Nanobody design against a Lactobacillales HMA domain-containing protein

Target, the HMA domain-containing protein: MQKILAEVKDMYCYHCEEDIVEALEKIDGVLLAGADFKHNRLVLAYDEKRFSKTQLSDIVTSVGFTVTRVLEKP

Starting nanobody, numbered sequentially along the chain: QVQLVESGGGSVQAGGSLRLSCAASGSISSFSLVAWFRQAPGKGREGVAVIRGGTHYADAVKGRFTISQDNAKNTLYLQMNSLKPEDTAMYYCAASSFYVKLRGIYPEEVYNYWGQGTQVTVSS

In silico complex, binder last:
Amino acid sequence: MQKILAEVKDMYCYHCEEDIVEALEKIDGVLLAGADFKHNRLVLAYDEKRFSKTQLSDIVTSVGFTVTRVLEKP
Amino acid sequence: QVQLVESGGGSVQAGGSLRLSCAASGSISSFSLVAWFRQAPGKGREGVAVIRGGTHYADAVKGRFTISQDNAKNTLYLQMNSLKPEDTAMYYCAASSFYVKLRGIYPEEVYNYWGQGTQVTVSS
Repeated sequence: MQKILAEVKDMYCYHCEEDIVEALEKIDGVLLAGADFKHNRLVLAYDEKRFSKTQLSDIVTSVGFTVTRVLEKP
Repeated sequence: QVQLVESGGGSVQAGGSLRLSCAASGSISSFSLVAWFRQAPGKGREGVAVIRGGTHYADAVKGRFTISQDNAKNTLYLQMNSLKPEDTAMYYCAASSFYVKLRGIYPEEVYNYWGQGTQVTVSS
């Protein structure tokens, strides 16, 4: 299991945090999703045997976001 | 901006009790998730308890620790009973602005607000 904290490009999505998390968690190989549009952040836990980093970017794009940066754990 | 300040730590004999408090500078009810973490010397920081409507606990503390919050006082609590030397750690209050579905204890990366910690030392 790998975890990613990502910065995403967003204009605003006032009502979609719950919907986006639900959509991401329905994707096979996504173990946990969290969203914070006020701070332009997404957290994902995923099975790295199922996804490359490139495929994760495509998954995030499929639910309406563009990953601008992967944030490293301090 | 948002500040979390823990208090209530200290030294206690095994079998004793302590109650930790976490005062928030903003409204604690505005966070989607609030939790207690702990870090023993030389170990990683681990989740202890989380609350949002319901509660979840680490296996090591189930039945001994109780998380609660008081929105009127803007304070998160951890009641720690039947303390063991293995509970010795720095205890941290944490909060998240991330929406997540509450399914259990989540990794520290989910939490983006942290207190400075309060030391709990349990002697045998």

All structures and binding outcomes here are computed, and none has been tested experimentally.

Trial 1. Scoring of Y99T+Y106M places its predicted binding level with the starting design, which remains the template. In the binder's CDR3, Thr99 keeps tyrosine's backbone hydrogen bond to target Ala35 and its packing on helix residues Glu17 and Glu18. It loses target Val21 but adds a hydrogen bond to Glu17, which may compensate. Met106 rests on target Leu32, as Tyr106 does.

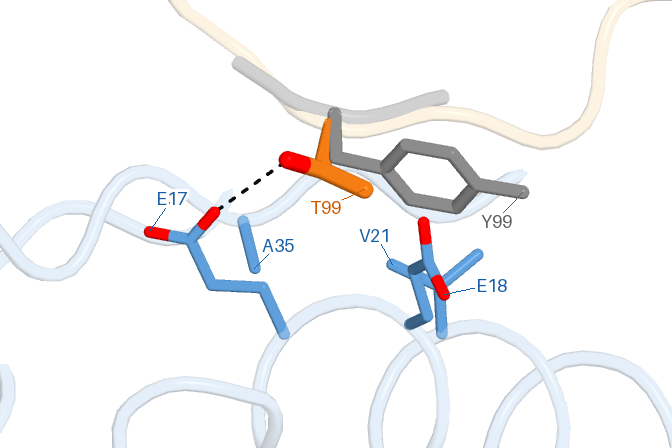
Y99T beside target Glu17, Glu18, Val21 and Ala35, with the old side chain gray, the new one orange and target residues blue. These views use one predicted model apiece and draw its polar contacts as dashes; the description keeps to bonds found in a majority of the models.

Trial 2. My read on Y99K+V100S: probably a large loss in predicted affinity. The variant has no reliable pose. Lysine might seem suited to the target's acidic helix, but it replaces a ring that packs there, while serine makes a light contact with target Ala33 and Gly34 polar. Either could be responsible.

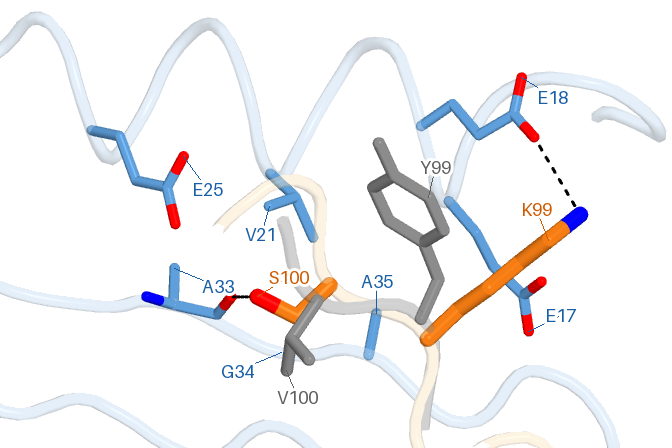
Y99K+V100S near target Glu17, Glu18, Val21, Glu25 and Ala33 to Ala35.

Trial 3. Predicted consequence of F98P+E109N: greatly weakened binding, with no dependable placement. The template's Phe98 lies across the target's strands, touching Leu5, Gly34, Ala35, Asp36, Arg41, Leu42 and Val43. Proline is unlikely to cover that surface and also constrains the backbone. Asparagine removes the charge behind binder Glu109's salt bridges to target Lys3 and Lys73.

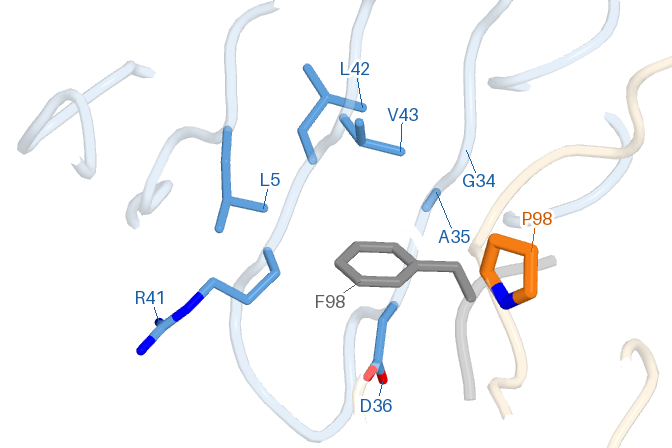
F98P, laid onto the earlier design's pose, with target Leu5, Gly34 to Asp36 and Arg41 to Val43.

Trial 4. F98I+Y113L gets a predicted call of worse. Its pose is uncertain. Isoleucine keeps binder position 98 hydrophobic but lacks the flat ring, and Tyr113 only grazes target His39. Shape at 98 seems the likelier cause, though it is not isolated.

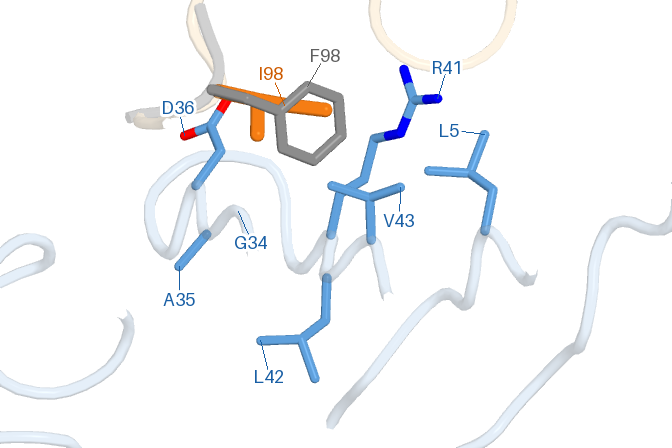
F98I with target Leu5, Gly34 to Asp36 and Arg41 to Val43.

Trial 5. The P107R variant shows improved predicted binding and becomes the template. Binder Pro107 packs on target Lys3, whereas Arg107 lies against target Leu32, and binder Tyr106 loses its contact there. Arginine's long aliphatic stem may cover this leucine well, or removing proline may let the loop settle differently.

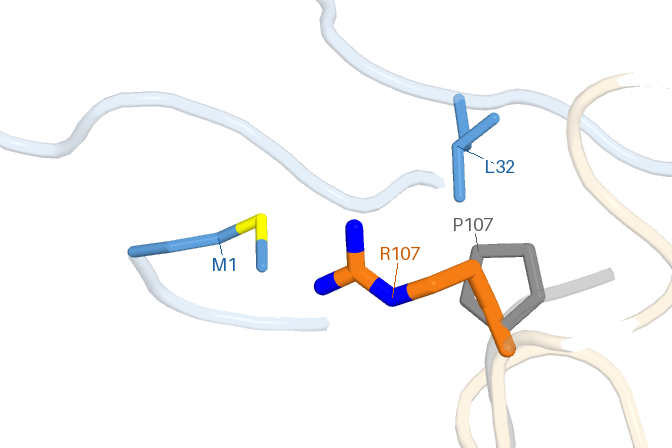
P107R near target Met1 and Leu32, with the old binder laid onto the new pose.

Trial 6. Scoring of R103I places its predicted binding below the template. Binder Arg103 makes a salt bridge with target Glu25 and a hydrogen bond to the backbone of target Leu31. Isoleucine can make neither and finds no lasting contact, although binder Lys101 now pairs with Glu25. A branched hydrophobic side chain may fit this spot poorly.

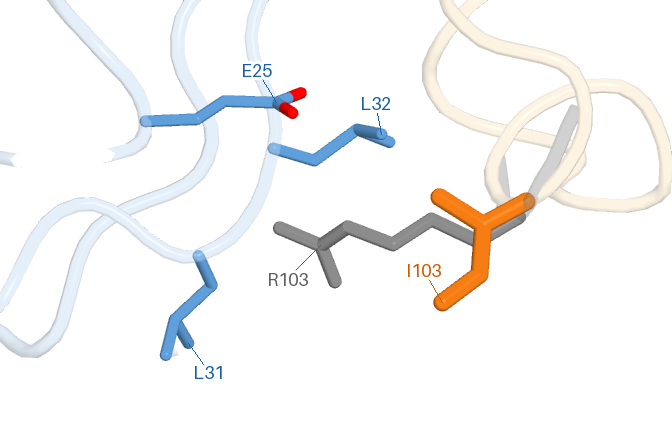
R103I beside target Glu25, Leu31 and Leu32.

Trial 7. My read on S97G+F98Y+K101R+G104E: probably a large drop in predicted affinity. No convincing pose emerges. Glycine removes binder Ser97's hydrogen bond to target Asp36, and tyrosine adds a hydroxyl to the closely packed ring at 98. Arginine replaces a lysine lying on target Val21, and glutamate puts charge near target Leu32. Their effects cannot be separated.

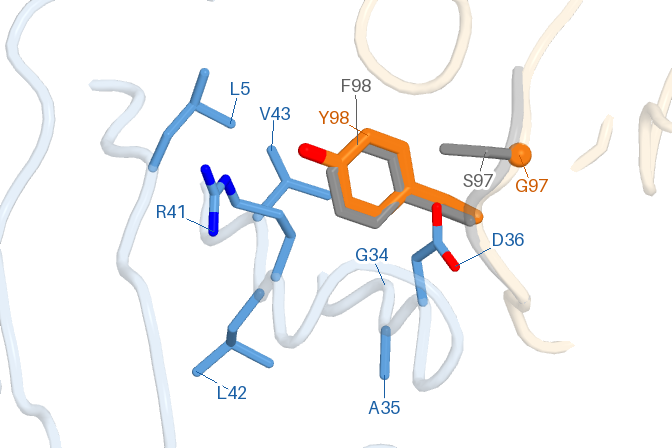
F98Y and S97G with target Leu5, Gly34 to Asp36 and Arg41 to Val43.

Trial 8. Predicted consequence of F98H+K101A: much weaker binding, without a settled pose. Histidine offers a smaller, more polar ring to the patch around target Leu5 and Val43. Alanine shortens the side chain that lets binder Lys101 reach target Val21. Both plausibly cost packing.

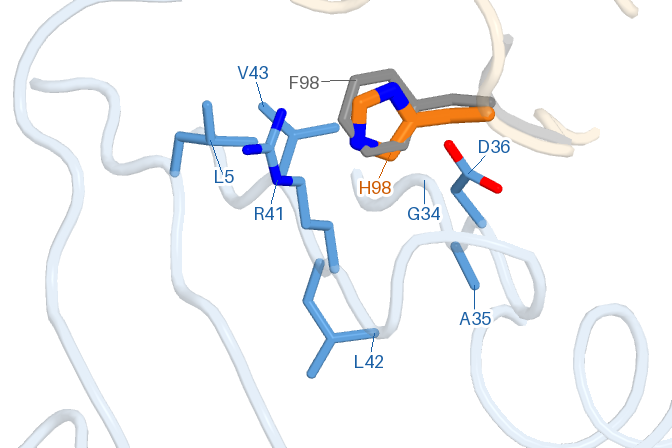
F98H with target Leu5, Gly34 to Asp36 and Arg41 to Val43.

Trial 9. For G104F+N112E, the predicted call is better, and it becomes the template. Binder Gly104 only brushes target Leu32, but Phe104 packs against both Leu32 and Glu25. Glu112 forms a salt bridge with target Arg41, where asparagine has no stable contact. Together these appear to outweigh the lost hydrogen bonds from binder Ser97 to target Asp36 and from binder Arg103 to target Leu31.

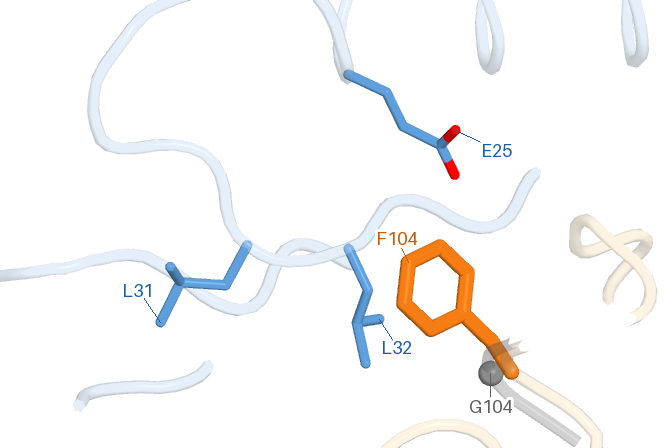
G104F beside target Glu25, Leu31 and Leu32.

Trial 10. The R103K variant shows essentially unchanged predicted binding, and the template stays. Binder Lys103 loses arginine's salt bridge to target Glu25, while binder Lys101 gains one to target Glu22. The bridge from 103 thus looks replaceable, so its loss alone is unlikely to explain the isoleucine result.

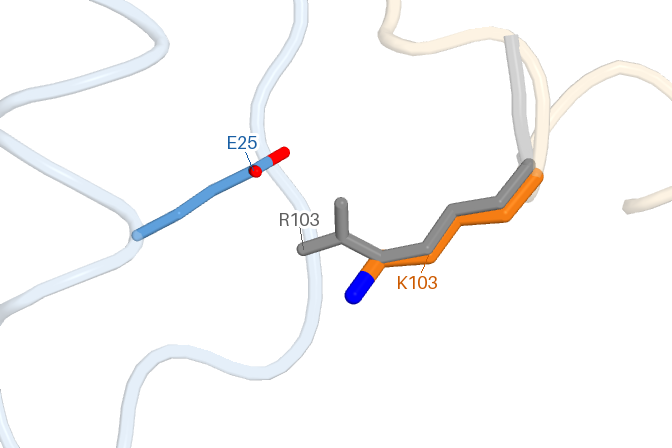
R103K beside target Glu25.

Trial 11. Scoring of S97R+Y99G places its predicted binding far below the template. The pose is unresolved. Arginine puts bulk and positive charge where binder Ser97 sits lightly against target Ala35, Asp36 and Arg41. Glycine removes Tyr99's packing on the target helix and may loosen the backbone that bonds to Ala35.

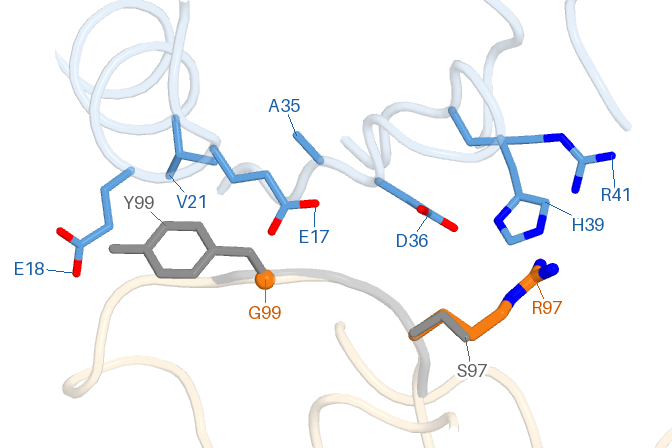
Y99G and S97R near target Glu17, Glu18, Val21, Ala35, Asp36, His39 and Arg41.

Trial 12. My read on S97D+F98L+V100F+R107K: probably a loss in predicted affinity. Binder Asp97 brings a like charge close to target Asp36. Leu98 retains only Ala35, Arg41 and Val43 of phenylalanine's target contacts, and Lys107 loses arginine's hold on target Leu32. Phe100 packs on target Leu32, Ala33 and Gly34 more fully than valine, apparently without offsetting the rest.

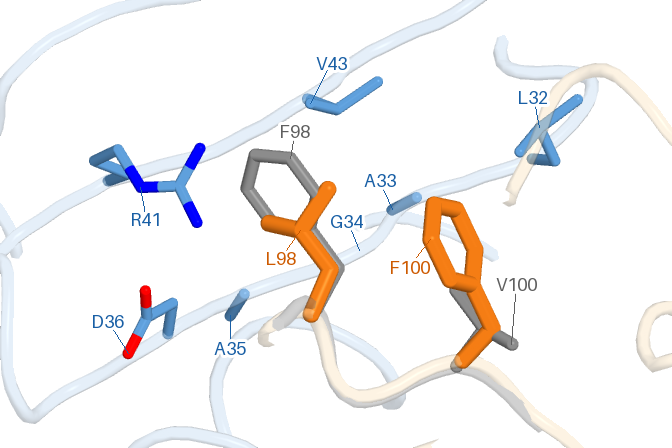
F98L and V100F with target Leu32 to Asp36, Arg41 and Val43.

Trial 13. Predicted consequence of S97G+V100A: weakened binding. Both binder positions touch the target only lightly, and shrinking them loses slight contacts with target Arg41 and Gly34, respectively. These small changes hardly explain the result, though a more flexible loop around binder Phe98 is one possibility.

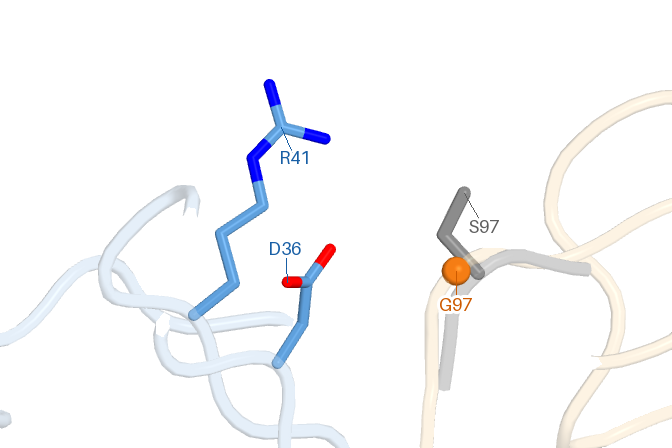
S97G beside target Asp36 and Arg41.

Trial 14. S32R+S97H gets a predicted call of better and is carried forward. In the binder's CDR1, Ser32 makes no sustained contact, but Arg32 reaches target Glu17 to form a salt bridge. His97 packs against target loop residue His39, a firmer contact than serine makes. Binder Lys101 also pairs with target Glu22. Either mutation could supply the gain.

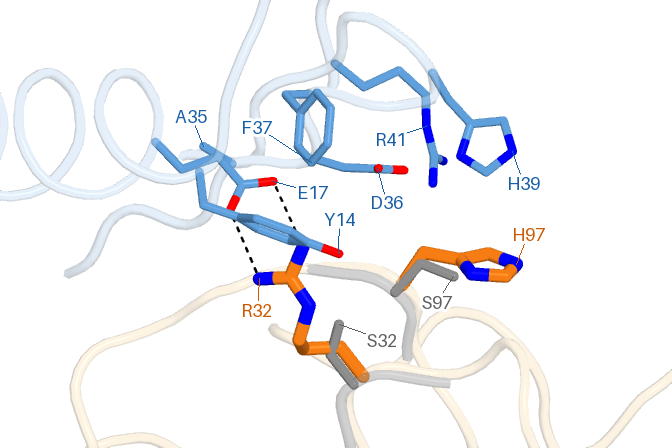
S97H and S32R near target Tyr14, Glu17, Ala35, Asp36, Phe37, His39 and Arg41.

Trial 15. The Y99L+F104P variant shows reduced predicted binding. Binder Leu99 keeps the backbone bond to target Ala35 and the packing on Glu17 and Glu18, but misses Val21. Pro104 still touches target Leu32. Binder His97 loses target His39 and binder Arg103 loses target Glu25, suggesting a wider shift in the loop.

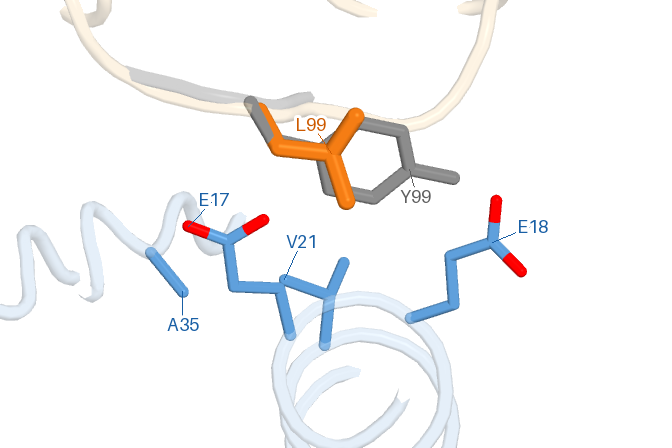
Y99L with target Glu17, Glu18, Val21 and Ala35.

Trial 16. Scoring of K101R+R103G+R107F+V110A places its predicted binding above the template, which it replaces. Binder Phe107 extends arginine's contact with target Leu32 to Met1 and Leu31, a hydrophobic patch that should suit a ring. Arg101 packs on and pairs with target Glu25, giving up lysine's contacts with Val21 and Glu22. Gly103 drops its Glu25 bridge, Ala110 stays on Leu32, and binder Phe104 loses Leu32. Phe107 is a plausible contributor, but no mutation is isolated.

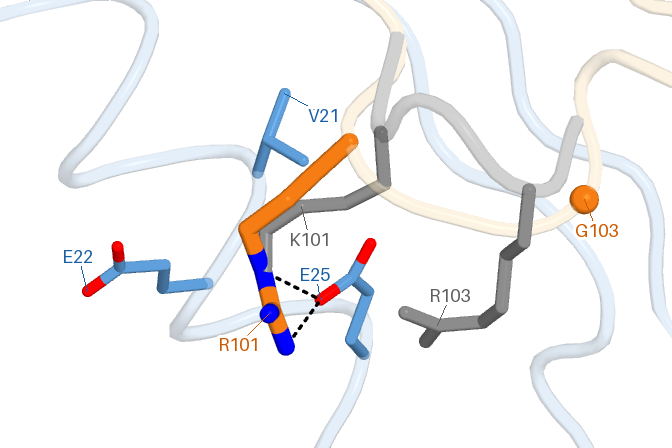
K101R and R103G beside target Val21, Glu22 and Glu25.

Trial 17. My read on Y99L alone: probably a loss in predicted affinity. Leucine again keeps the target Ala35 backbone bond but misses Val21, which binder Arg101 now touches, and binder Arg32 loses its packing on target Tyr14. Threonine also misses Val21 in trial 1, at no apparent cost. Leucine may fall short because it offers neither tyrosine's reach nor threonine's hydrogen bond to target Glu17.

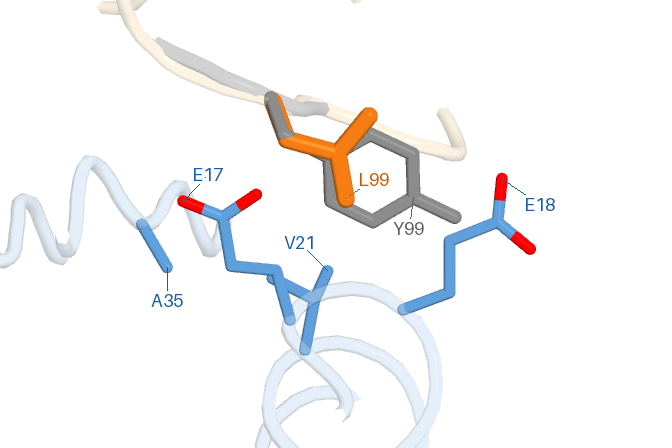
Y99L beside target Glu17, Glu18, Val21 and Ala35.

The best design comes from trial 16, with a confidently modelled interface and far better predicted binding than the start. It carries S32R+S97H+K101R+R103G+G104F+P107F+V110A+N112E.

Final sequence: QVQLVESGGGSVQAGGSLRLSCAASGSISSFRLVAWFRQAPGKGREGVAVIRGGTHYADAVKGRFTISQDNAKNTLYLQMNSLKPEDTAMYYCAASHFYVRLGFIYFEEAYEYWGQGTQVTVSS

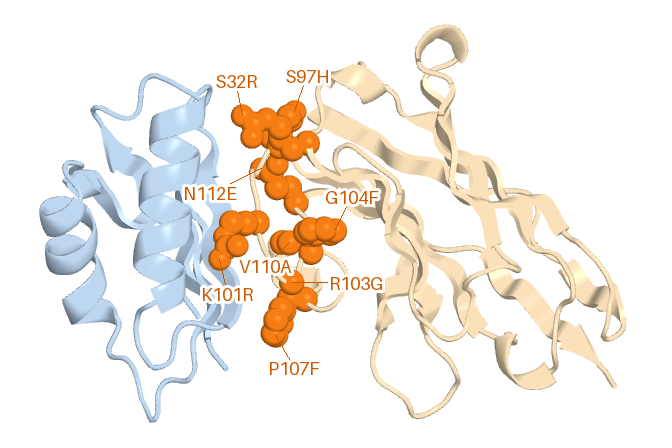
The final complex, with the target pale blue, the binder pale orange and side chains that differ from the start as orange spheres.

The predictions favor a CDR3 anchored by Phe98 on the target's strands around Leu5, Gly34 and Val43. Every replacement tried there fares worse, though always alongside other mutations. They also favor Tyr99 against the target helix, with its backbone bonded to target Ala35. Threonine appears tolerated at 99, and leucine does not.

Around this core, the best modelled interface sets binder Arg32 and Arg101 against the helix's Glu17 and Glu25, and binder His97 against target His39. Binder Phe107 covers target Met1, Leu31 and Leu32, Ala110 adds packing on Leu32, and Glu109 lies against target Lys3 and Ala45. Binder position 103 need not be charged, but isoleucine is disfavored. On less isolated evidence, the predictions also argue against an acid at 97 beside target Asp36, lysine or glycine at 99, and trimming 97 and 100 together.